Side-chain replacements in an antibody Fv against a DUF4280 protein

The target was a DUF4280 domain-containing protein from Bacteroidota, or possibly one domain of it: MPKYLTEKTILRCSCSITPGALEVTSQMFYIINGLKVATASDNKPIVNIPCFGNCMQCSPLQPCIPIPLTWEKLSTHFDVNGSKCLTQNSYIRCARGGIISILFVAQETTEEDA

The starting Fv, numbered sequentially along each chain, was: VH: EVQLQQSGAELVKPGASVKISCKASGYTSTNDVMNWVKQSRGKSLEWIGYIYVKNGKTNYNQRFKGKATLTVDKSSSTAYIQLNSLTSEDSAVYYCARGNFDEGNILDYWGQGTSVTVSS VL: DIVMTQTTSSLSASLGDRVTISCRASQDIKGILNWYQQKPDGTVKLLLYYASRLQSGVPSRFSGSGSGTDYSLTISNLEPEDIATYYCQQNDTSSYTFGGGTKLEIK

The predicted pose of the binder on its target:
């Protein structure tokens, strides 16, 4: 079973080199090891999903500002406030042609039963 | 075993140009990002820029635009930095350092450094 | 550019000591911070990446922690080979910056 994502999860974009960190704003009550759990509603550009620096292979060399669509491969077992939780397998396509995926989960010390 | 072998020390006159090489070996590399780092004597490390080996696209520290030009020769697995219009401020050790496009360009292997001395 | 500050430029310690080297960023870098070791001969090696992840081949006596703007590198059970200068570096932005370095010496 994949781990649930929280804020501080390190994201990458397939078009760029520079990673970024996920920010959670969809809820503030469900916490794993001091970090807010991420949901499919955490999909807003700049707010939840950061810029990834310069775009190095999908478009001209300039800041890779995401236009995120919808998170895919969500949790099948858990949701918060009607939004499904994100997992290590989750990804979100960018309207500009890239795929935003999980590079590293935050806080590997969680004792979740997978 | 990853190795980055840099060209030898350079002693040059002000106003000249120098080109430093960094040859990569011990792995197959189409996804590499080659970074260059400057260190003046007794000073910290200063990032110059990187070049994505796959397509030759570059990203420069603004302070080095016009001073440094990064290139690669994929057939020889060699990256280059050319430094133009040299002054005493350019005297430093220059390192190449490898990153990976898919892993966020963490500088996981470094060349041995190349000393450049600019003297009249 | 994000300024990386290592306020301690030089640190003196005894063999077997536990030492902590601090690094502060001028803004939240979200844990996207790496640590490098530069030996006196100029050899540079990656120690830790993304604040706390240990690079392959680096001894487990090296550890990292921190979040937001404040990060640290801890060396437990100091050994002679740990004589080096330690640099933090952020790559949260497309313009990478290093701290000023902390030189570790054995007294």
């Amino acid at each position: 079973m994949p781990k649930y994502l929280t804020e501080k999860t390190i994201l990458r974009c397939s078009c760029s080199i520079t990673p970024g960190a996920l920010e959670v704003t969809s809820q503030m009550f469900y916490i794993i090891n001091g970090l807010k759990v991420a949901t499919a509603s955490d999909n807003k550009p700049i707010v939840n999903i950061p810029c990834f620096g310069n775009c190095m292979q999908c478009s001209p060399l300039q800041p890779c500002i995401p236009i995120p669509l919808t998170w895919e491969k969500l949790s099948t077992h858990f949701d918060v406030n009607g939004s499904k939780c994100l997992t290590q397998n989750s990804y979100i396509r960018c309207a500009r042609g890239g795929i935003i995926s999980i590079l590293f989960v935050a806080q590997e010390t969680t004792e979740e039963d997978a | 075993e990853v190795q980055l072998q840099q060209s030898g020390a350079e002693l040059v006159k002000p106003g000249a140009s120098v080109k430093i090489s960094c040859k990569a070996s011990g792995y197959t590399s189409t996804n590499d990002v080659m970074n260059w780092v400057k260190q003046s004597r007794g000073k910290s490390l200063e990032w110059i820029g990187y070049i994505y080996v796959k397509n030759g696209k570059t990203n420069y520290n603004q302070r080095f635009k016009g001073k440094a030009t990064l290139t690669v020769d994929k057939s020889s697995s060699t990256a280059y930095i050319q430094l133009n219009s040299l002054t005493s401020e350019d005297s430093a050790v220059y390192y190449c350092a490898r990153g990976n496009f898919d892993e966020g360009n963490i500088l996981d292997y470094w060349g041995q450094g190349t000393s450049v001395t600019v003297s009249s | 550019d994000i300024v990386m500050t290592q306020t301690t430029s030089s640190l003196s310690a005894s063999l077997g000591d536990r030492v902590t080297i601090s690094c502060r960023a001028s803004q939240d870098i979200k844990g996207i911070l790496n640590w490098y070791q530069q030996k006196p001969d100029g050899t540079v090696k990656l120690l830790l990446y993304y604040a706390s992840r240990l690079q392959s081949g680096v001894p487990s006596r090296f550890s990292g922690s921190g979040s937001g703007t404040d990060y640290s590198l801890t060396i437990s059970n100091l050994e002679p080979e740990d004589i080096a200068t330690y640099y933090c570096q952020q790559n949260d932005t497309s313009s990478y910056t290093f701290g000023g370095g902390t030189k570790l010496e054995i007294k």

All structures and binding outcomes here were predicted by computation, and none was measured.

Design 1. With light-chain Tyr50Leu, the Fv was expected to bind less tightly than the starting design, our first baseline. In CDR-L2, the tyrosine had rested against a nonpolar patch of target Ile10, Pro19, Leu103 and Phe104. Leucine may have been too small to cover it, but the new complex was too uncertain to show its contacts.

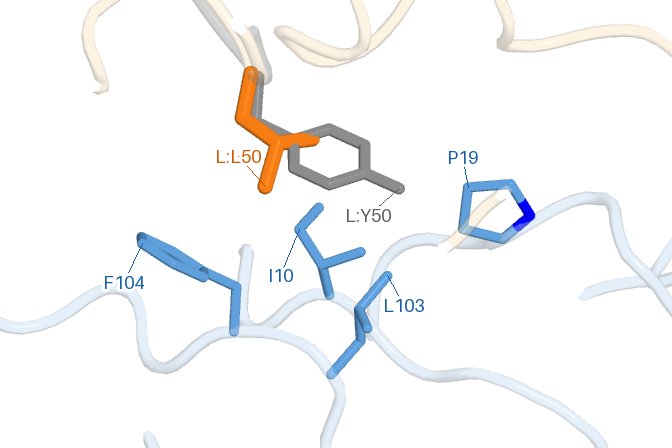
Light-chain Tyr50Leu beside target Ile10, Pro19, Leu103 and Phe104, with the old side chain gray, the new one orange and target residues blue. Here and below, any dashes link polar atoms that lie close in one sampled model; the discussion ignores those that don't recur across predictions.

Design 2. For heavy-chain Phe101Leu, the model suggested much looser binding than the baseline. This CDR-H3 ring had lain across target Ser14 through Ile17, Met56 and Gln57. No reliable placement emerged with leucine, so I could only infer that greasiness was not enough and that a broad, flat ring mattered.

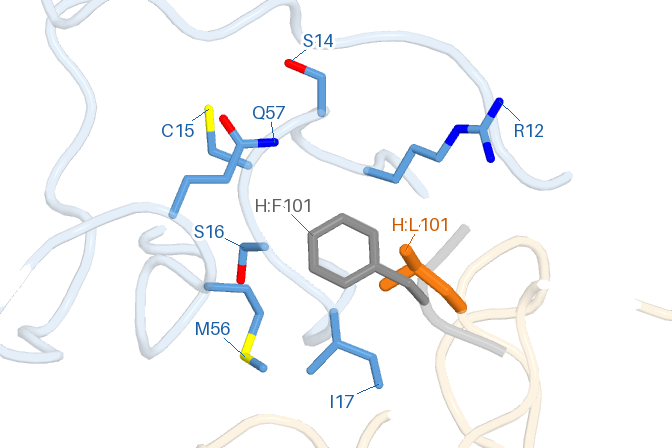
Heavy-chain Phe101Leu with target Ser14 through Ile17, Met56 and Gln57.

Design 3. The predicted outcome for light-chain Arg53Thr was a gain. The CDR-L2 arginine had touched target Phe104, hydrogen-bonded to the Val105 backbone and formed a salt bridge with Glu108. Threonine kept no lasting contact, and light-chain Ile32, Tyr49 and Tyr50 also lost some packing. The contacts did not explain the gain, but Thr53 entered the baseline.

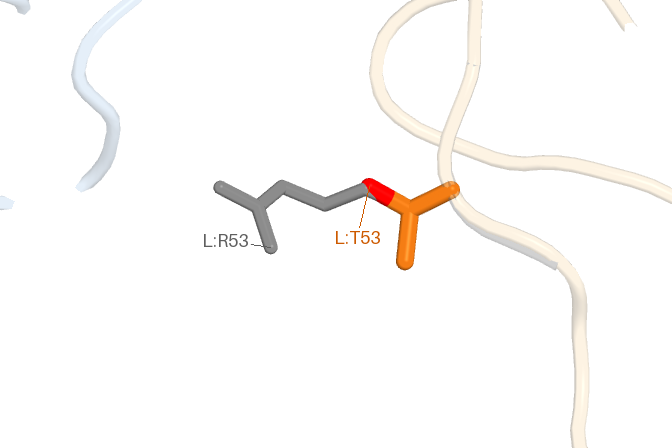
Light-chain Arg53Thr, with the old binder overlaid on the new pose and no target residue near enough to draw.

Design 4. Heavy-chain Tyr52Trp impaired predicted binding. In CDR-H2, tryptophan pressed against target Met56 and Gln57, which the baseline tyrosine only grazed. However, heavy-chain Asn55 lost its hydrogen bond to the Met56 backbone, and heavy-chain Phe101 lost touch with Gln57. The larger ring probably made its contacts at its neighbors' expense.

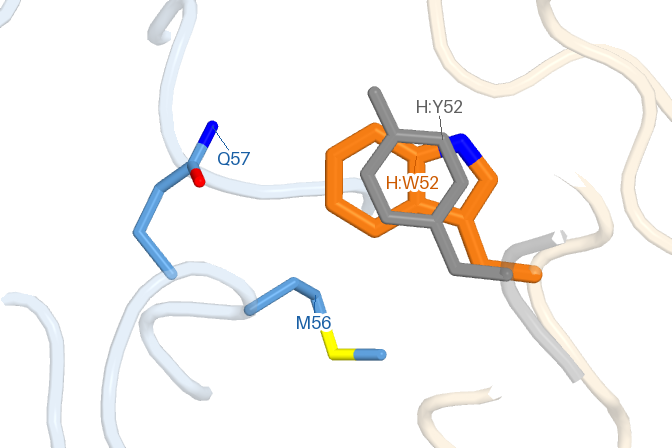
Heavy-chain Tyr52Trp with target Met56 and Gln57.

Design 5. With heavy-chain Phe101Tyr and light-chain Thr53Arg and Thr93Ser, the Fv was expected to bind less tightly than the baseline. Tyr101 added hydrogen bonds to the backbone of target Ser14, Cys15 and Ser16, Arg53 recovered its original contacts, and position 93 in CDR-L3 stayed clear of the target. Nothing there explained the loss, although restoring arginine undid the earlier favorable replacement.

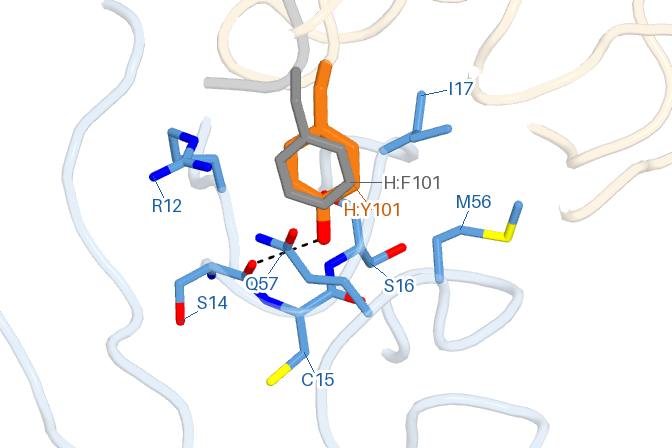
Heavy-chain Phe101Tyr with target Ser14 through Ile17, Met56 and Gln57.

Design 6. Modeling heavy-chain Tyr50Trp suggested far looser binding. Both rings met target Ile17 and Met56 from CDR-H2, but the surroundings shifted. In the heavy chain, Lys57 took over Asn55's hydrogen bond to the target Met56 backbone, and Phe101 lost contact with target Cys15 and Gln57. I inferred that the extra bulk disturbed a close fit, despite some added light-chain packing.

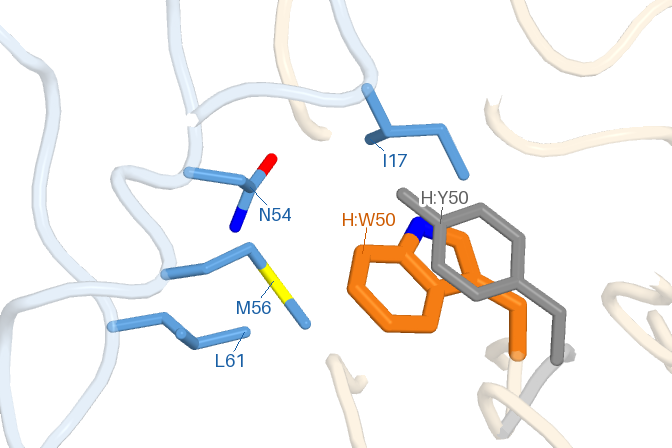
Heavy-chain Tyr50Trp with target Ile17, Asn54, Met56 and Leu61.

Design 7. For heavy-chain Tyr50Phe, Lys57Asn and Phe101Trp with light-chain Tyr50Met, the computed outcome was a large loss. In the heavy chain, Phe50 kept the tyrosine's contacts, Asn57 traded packing against target Met56 and Leu61 for a hydrogen bond to the Met56 backbone, and Trp101 bonded to the Ser14 backbone but left Cys15. Light-chain Met50 reached target Ile10 but gave up Leu103. Poorer nonpolar fit was plausible, though no one replacement could be blamed.

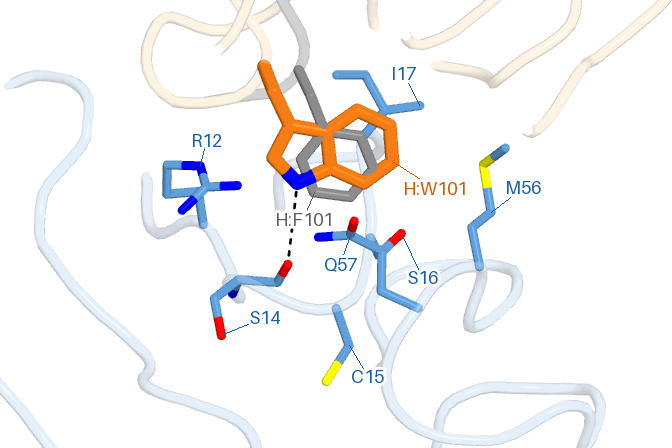
Heavy-chain Phe101Trp with target Ser14 through Ile17, Met56 and Gln57.

Design 8. Heavy-chain Asn55Gln and Lys57Ser, with light-chain Lys30Glu and Tyr96Met, together impaired predicted binding. Gln55 leaned on target Gln57 instead of bonding to the Met56 backbone, and the short Ser57 lost most of the lysine's packing. In CDR-L1, Glu30 paired with target Lys8 but sat near Glu23, where like charges may have offset the benefit. Met96 lost a faint contact with target Ile17.

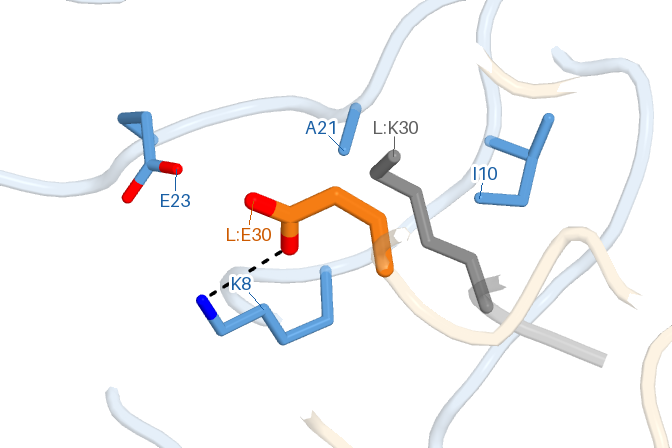
Light-chain Lys30Glu with target Lys8, Ile10, Ala21 and Glu23.

Design 9. With light-chain Tyr96Gln alone, the Fv was expected to bind less tightly. The CDR-L3 tyrosine had only brushed target Ile17, and glutamine made no persistent contact. So small a difference hardly explained the result. Perhaps the ring supported the neighboring loops, as residues here often do where the two chains meet.

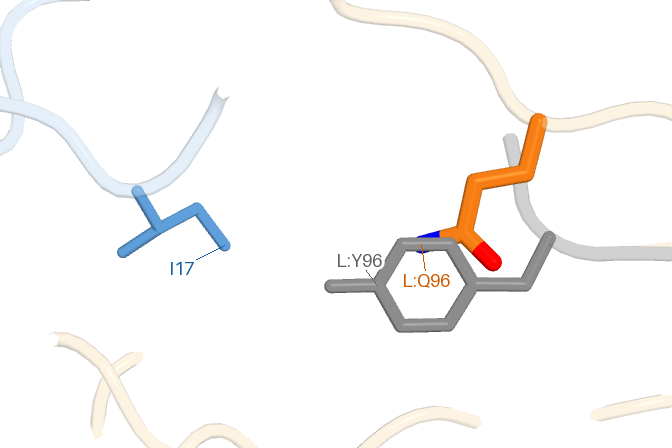
Light-chain Tyr96Gln with target Ile17.

Design 10. For heavy-chain Asn55Ser and Asp102Glu with light-chain Tyr50Trp, the model suggested much looser binding. The original side chains had supplied, respectively, a hydrogen bond to the target Met56 backbone, a salt bridge with Arg12, and packing against Leu103 and Phe104. Each replacement kept the chemical class but changed the size. The complex could not be modeled reliably, leaving the cause open.

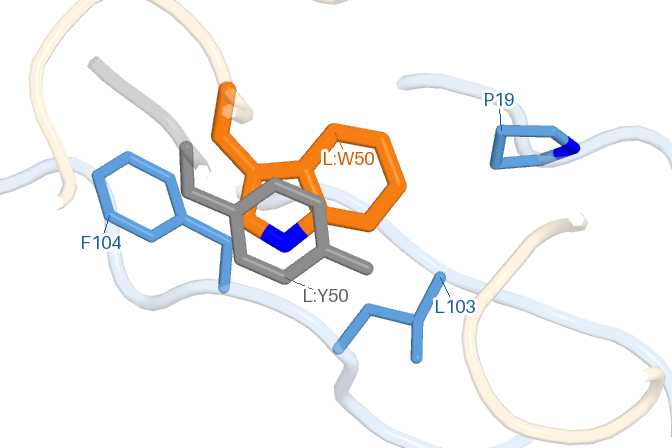
Light-chain Tyr50Trp with target Pro19, Leu103 and Phe104.

Design 11. The predicted outcome for heavy-chain Tyr50Phe and Phe101Val with light-chain Tyr50Phe was a large loss, with no trustworthy arrangement of the complex. Both tyrosines gave up only a hydroxyl, whereas valine removed the ring that had covered target Ile17 and its neighbors. Design 2 made valine my main suspect, though it was not tested alone.

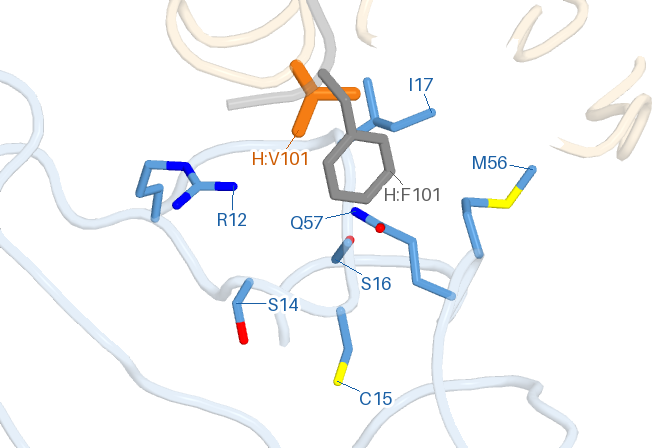
Heavy-chain Phe101Val with target Ser14 through Ile17, Met56 and Gln57.

Design 12. Light-chain Thr53Arg, Asp92Ala and Ser94Asp together improved predicted binding. In CDR-L3, Ser94 had only skimmed target Thr18, but aspartate hydrogen-bonded to Thr18 and Asn54, including the latter's backbone, and nestled against Gly53 and Asn54. Ala92 remained peripheral, Arg53 regained target Phe104 and Val105, and light-chain Lys30 gained a salt bridge with target Glu23. A carboxylate seemed well suited to those hydrogen-bond donors, but the credit belonged to the set, which became the baseline.

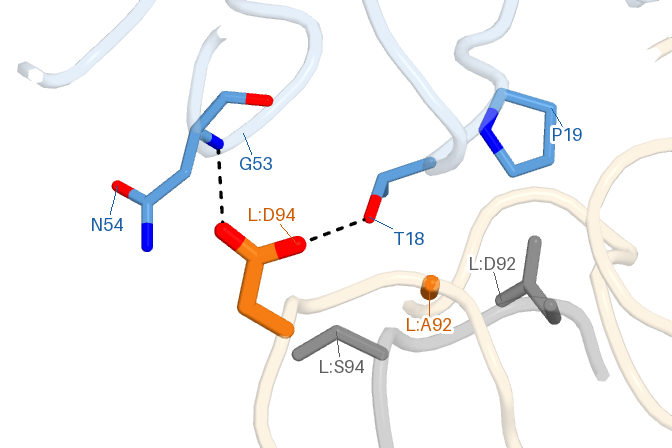
Light-chain Ser94Asp and Asp92Ala with target Thr18, Pro19, Gly53 and Asn54.

Design 13. With heavy-chain Phe101Asn and light-chain Ile32Val and Arg53Phe, the Fv was expected to bind far less tightly than this baseline. The replacements removed the CDR-H3 ring, shortened the CDR-L1 side chain lying against target Ile10, Pro19 and Gly20, and took away the donor to the Val105 backbone. Any could have contributed, and the model was too uncertain to reveal new contacts.

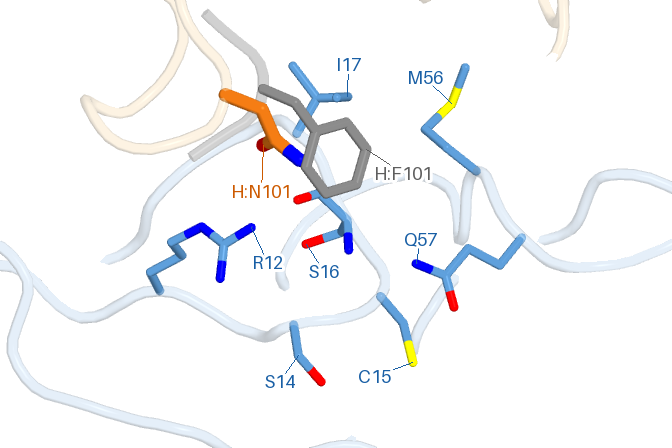
Heavy-chain Phe101Asn with target Ser14 through Ile17, Met56 and Gln57.

Design 14. Modeling heavy-chain Phe101Thr with light-chain Lys30Arg and Tyr49Asn suggested looser binding. Thr101 hydrogen-bonded to target Arg12 through the backbone, but retained only Ile17 among the ring's packing partners. Arg30 kept the salt bridge with target Glu23 while approaching the like-charged Lys8, and Asn49, in the framework, lost target Phe104. Reduced aromatic coverage was a likely contributor.

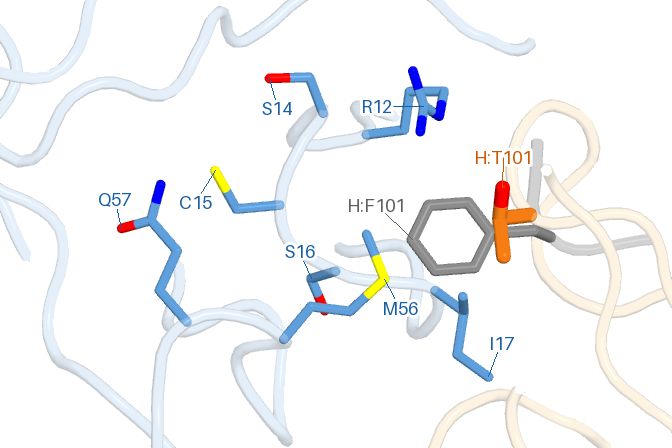
Heavy-chain Phe101Thr with target Arg12, Ser14 through Ile17, Met56 and Gln57.

Design 15. The predicted outcome for heavy-chain Glu103Leu was a wash. Both side chains only grazed target Leu103, so this CDR-H3 position apparently lay too far out for a nonpolar replacement to help. Heavy-chain Tyr52 lost a hydrogen bond to target Gln57 without evident cost, and the baseline stood.

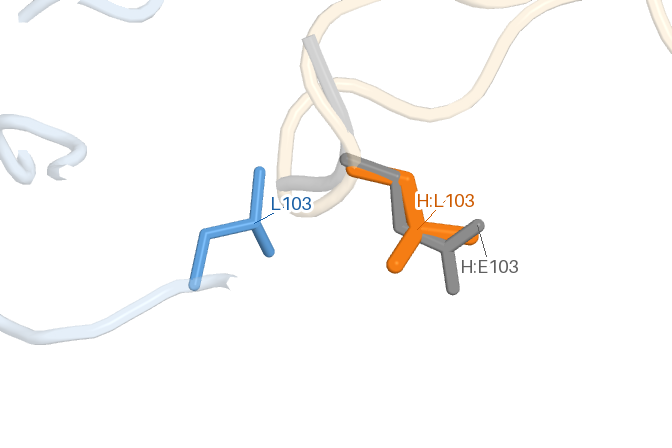
Heavy-chain Glu103Leu with target Leu103.

Design 16. Heavy-chain Asp102Tyr with light-chain Ile32Val and Tyr50Arg impaired predicted binding. Tyr102 reached target Ser14 and Gln57 but gave up the salt bridge with Arg12. In the light chain, Val32 kept only target Pro19, Arg50 kept only Phe104, and Arg53 lost its contacts. Breaking a charge pair while uncovering the nonpolar patch probably outweighed the additions.

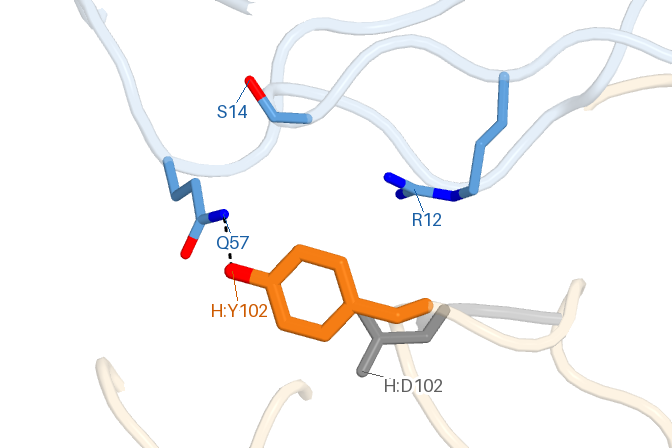
Heavy-chain Asp102Tyr with target Arg12, Ser14 and Gln57.

Design 17. With heavy-chain Asn55Lys, Phe101Tyr and Asp108Lys and light-chain Thr93Ser, the Fv was expected to bind more tightly. Tyr101 kept an aromatic face against target Ile17 and Met56 while hydrogen-bonding to the backbone of Ser14, Cys15 and Ser16. Lys55 bonded to target Gln57, which heavy-chain Tyr52 released, and heavy-chain Lys57 engaged the backbone of target Met56 and Cys58. Lys108 had no lasting target contact, and Ser93 very little. The richer hydrogen bonding may have helped, but Tyr101 had made the same bonds in the unfavorable design 5, so it could not take the credit alone. All four replacements were kept.

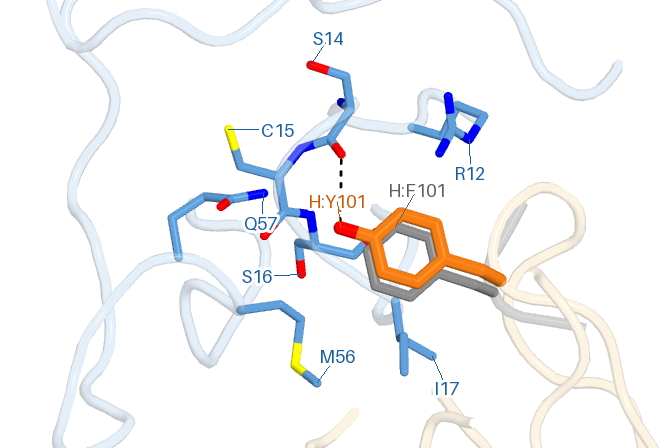
Heavy-chain Phe101Tyr with target Ser14 through Ile17 and Met56.

Design 17 was the best overall, with a confidently modeled interface and far better predicted binding than the start. It carried heavy-chain Asn55Lys, Phe101Tyr and Asp108Lys and light-chain Asp92Ala, Thr93Ser and Ser94Asp, with light-chain position 53 back at arginine.

Its sequence was: VH: EVQLQQSGAELVKPGASVKISCKASGYTSTNDVMNWVKQSRGKSLEWIGYIYVKKGKTNYNQRFKGKATLTVDKSSSTAYIQLNSLTSEDSAVYYCARGNYDEGNILKYWGQGTSVTVSS VL: DIVMTQTTSSLSASLGDRVTISCRASQDIKGILNWYQQKPDGTVKLLLYYASRLQSGVPSRFSGSGSGTDYSLTISNLEPEDIATYYCQQNASDSYTFGGGTKLEIK

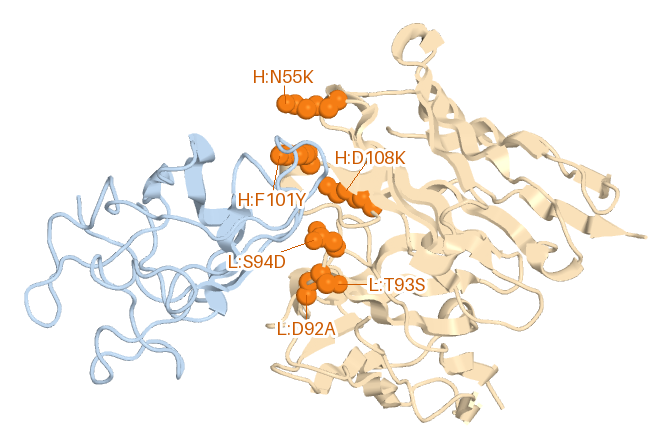
The whole final complex, with the target pale blue, the binder pale orange and side chains differing from the start shown as orange spheres.

So what did this target want? The predictions favored close-fitting rings around target Ile17 and Met56: phenylalanine or tyrosine at heavy-chain 101, and tyrosines at heavy-chain 50 and 52. They also favored covering the patch from target Ile10 and Pro19 to Phe104 with light-chain Ile32, Tyr49 and Tyr50, and keeping light-chain Tyr96 despite its scant contact.

Around that core, the favored designs had matching polar partners, though these were never tested singly. Heavy-chain Asp102 faced target Arg12, light-chain Lys30 faced Glu23, light-chain Asp94 met Thr18 and Asn54, and heavy-chain Lys55 and Lys57 reached the loop from Met56 to Cys58. The evidence at light-chain 53 was mixed.

The predictions disfavored tryptophan at heavy-chain 50 or 52, and every design that removed the ring at heavy-chain 101 or light-chain 50 or 96. On this surface, they favored keeping the aromatic fit intact and building hydrogen bonds around it.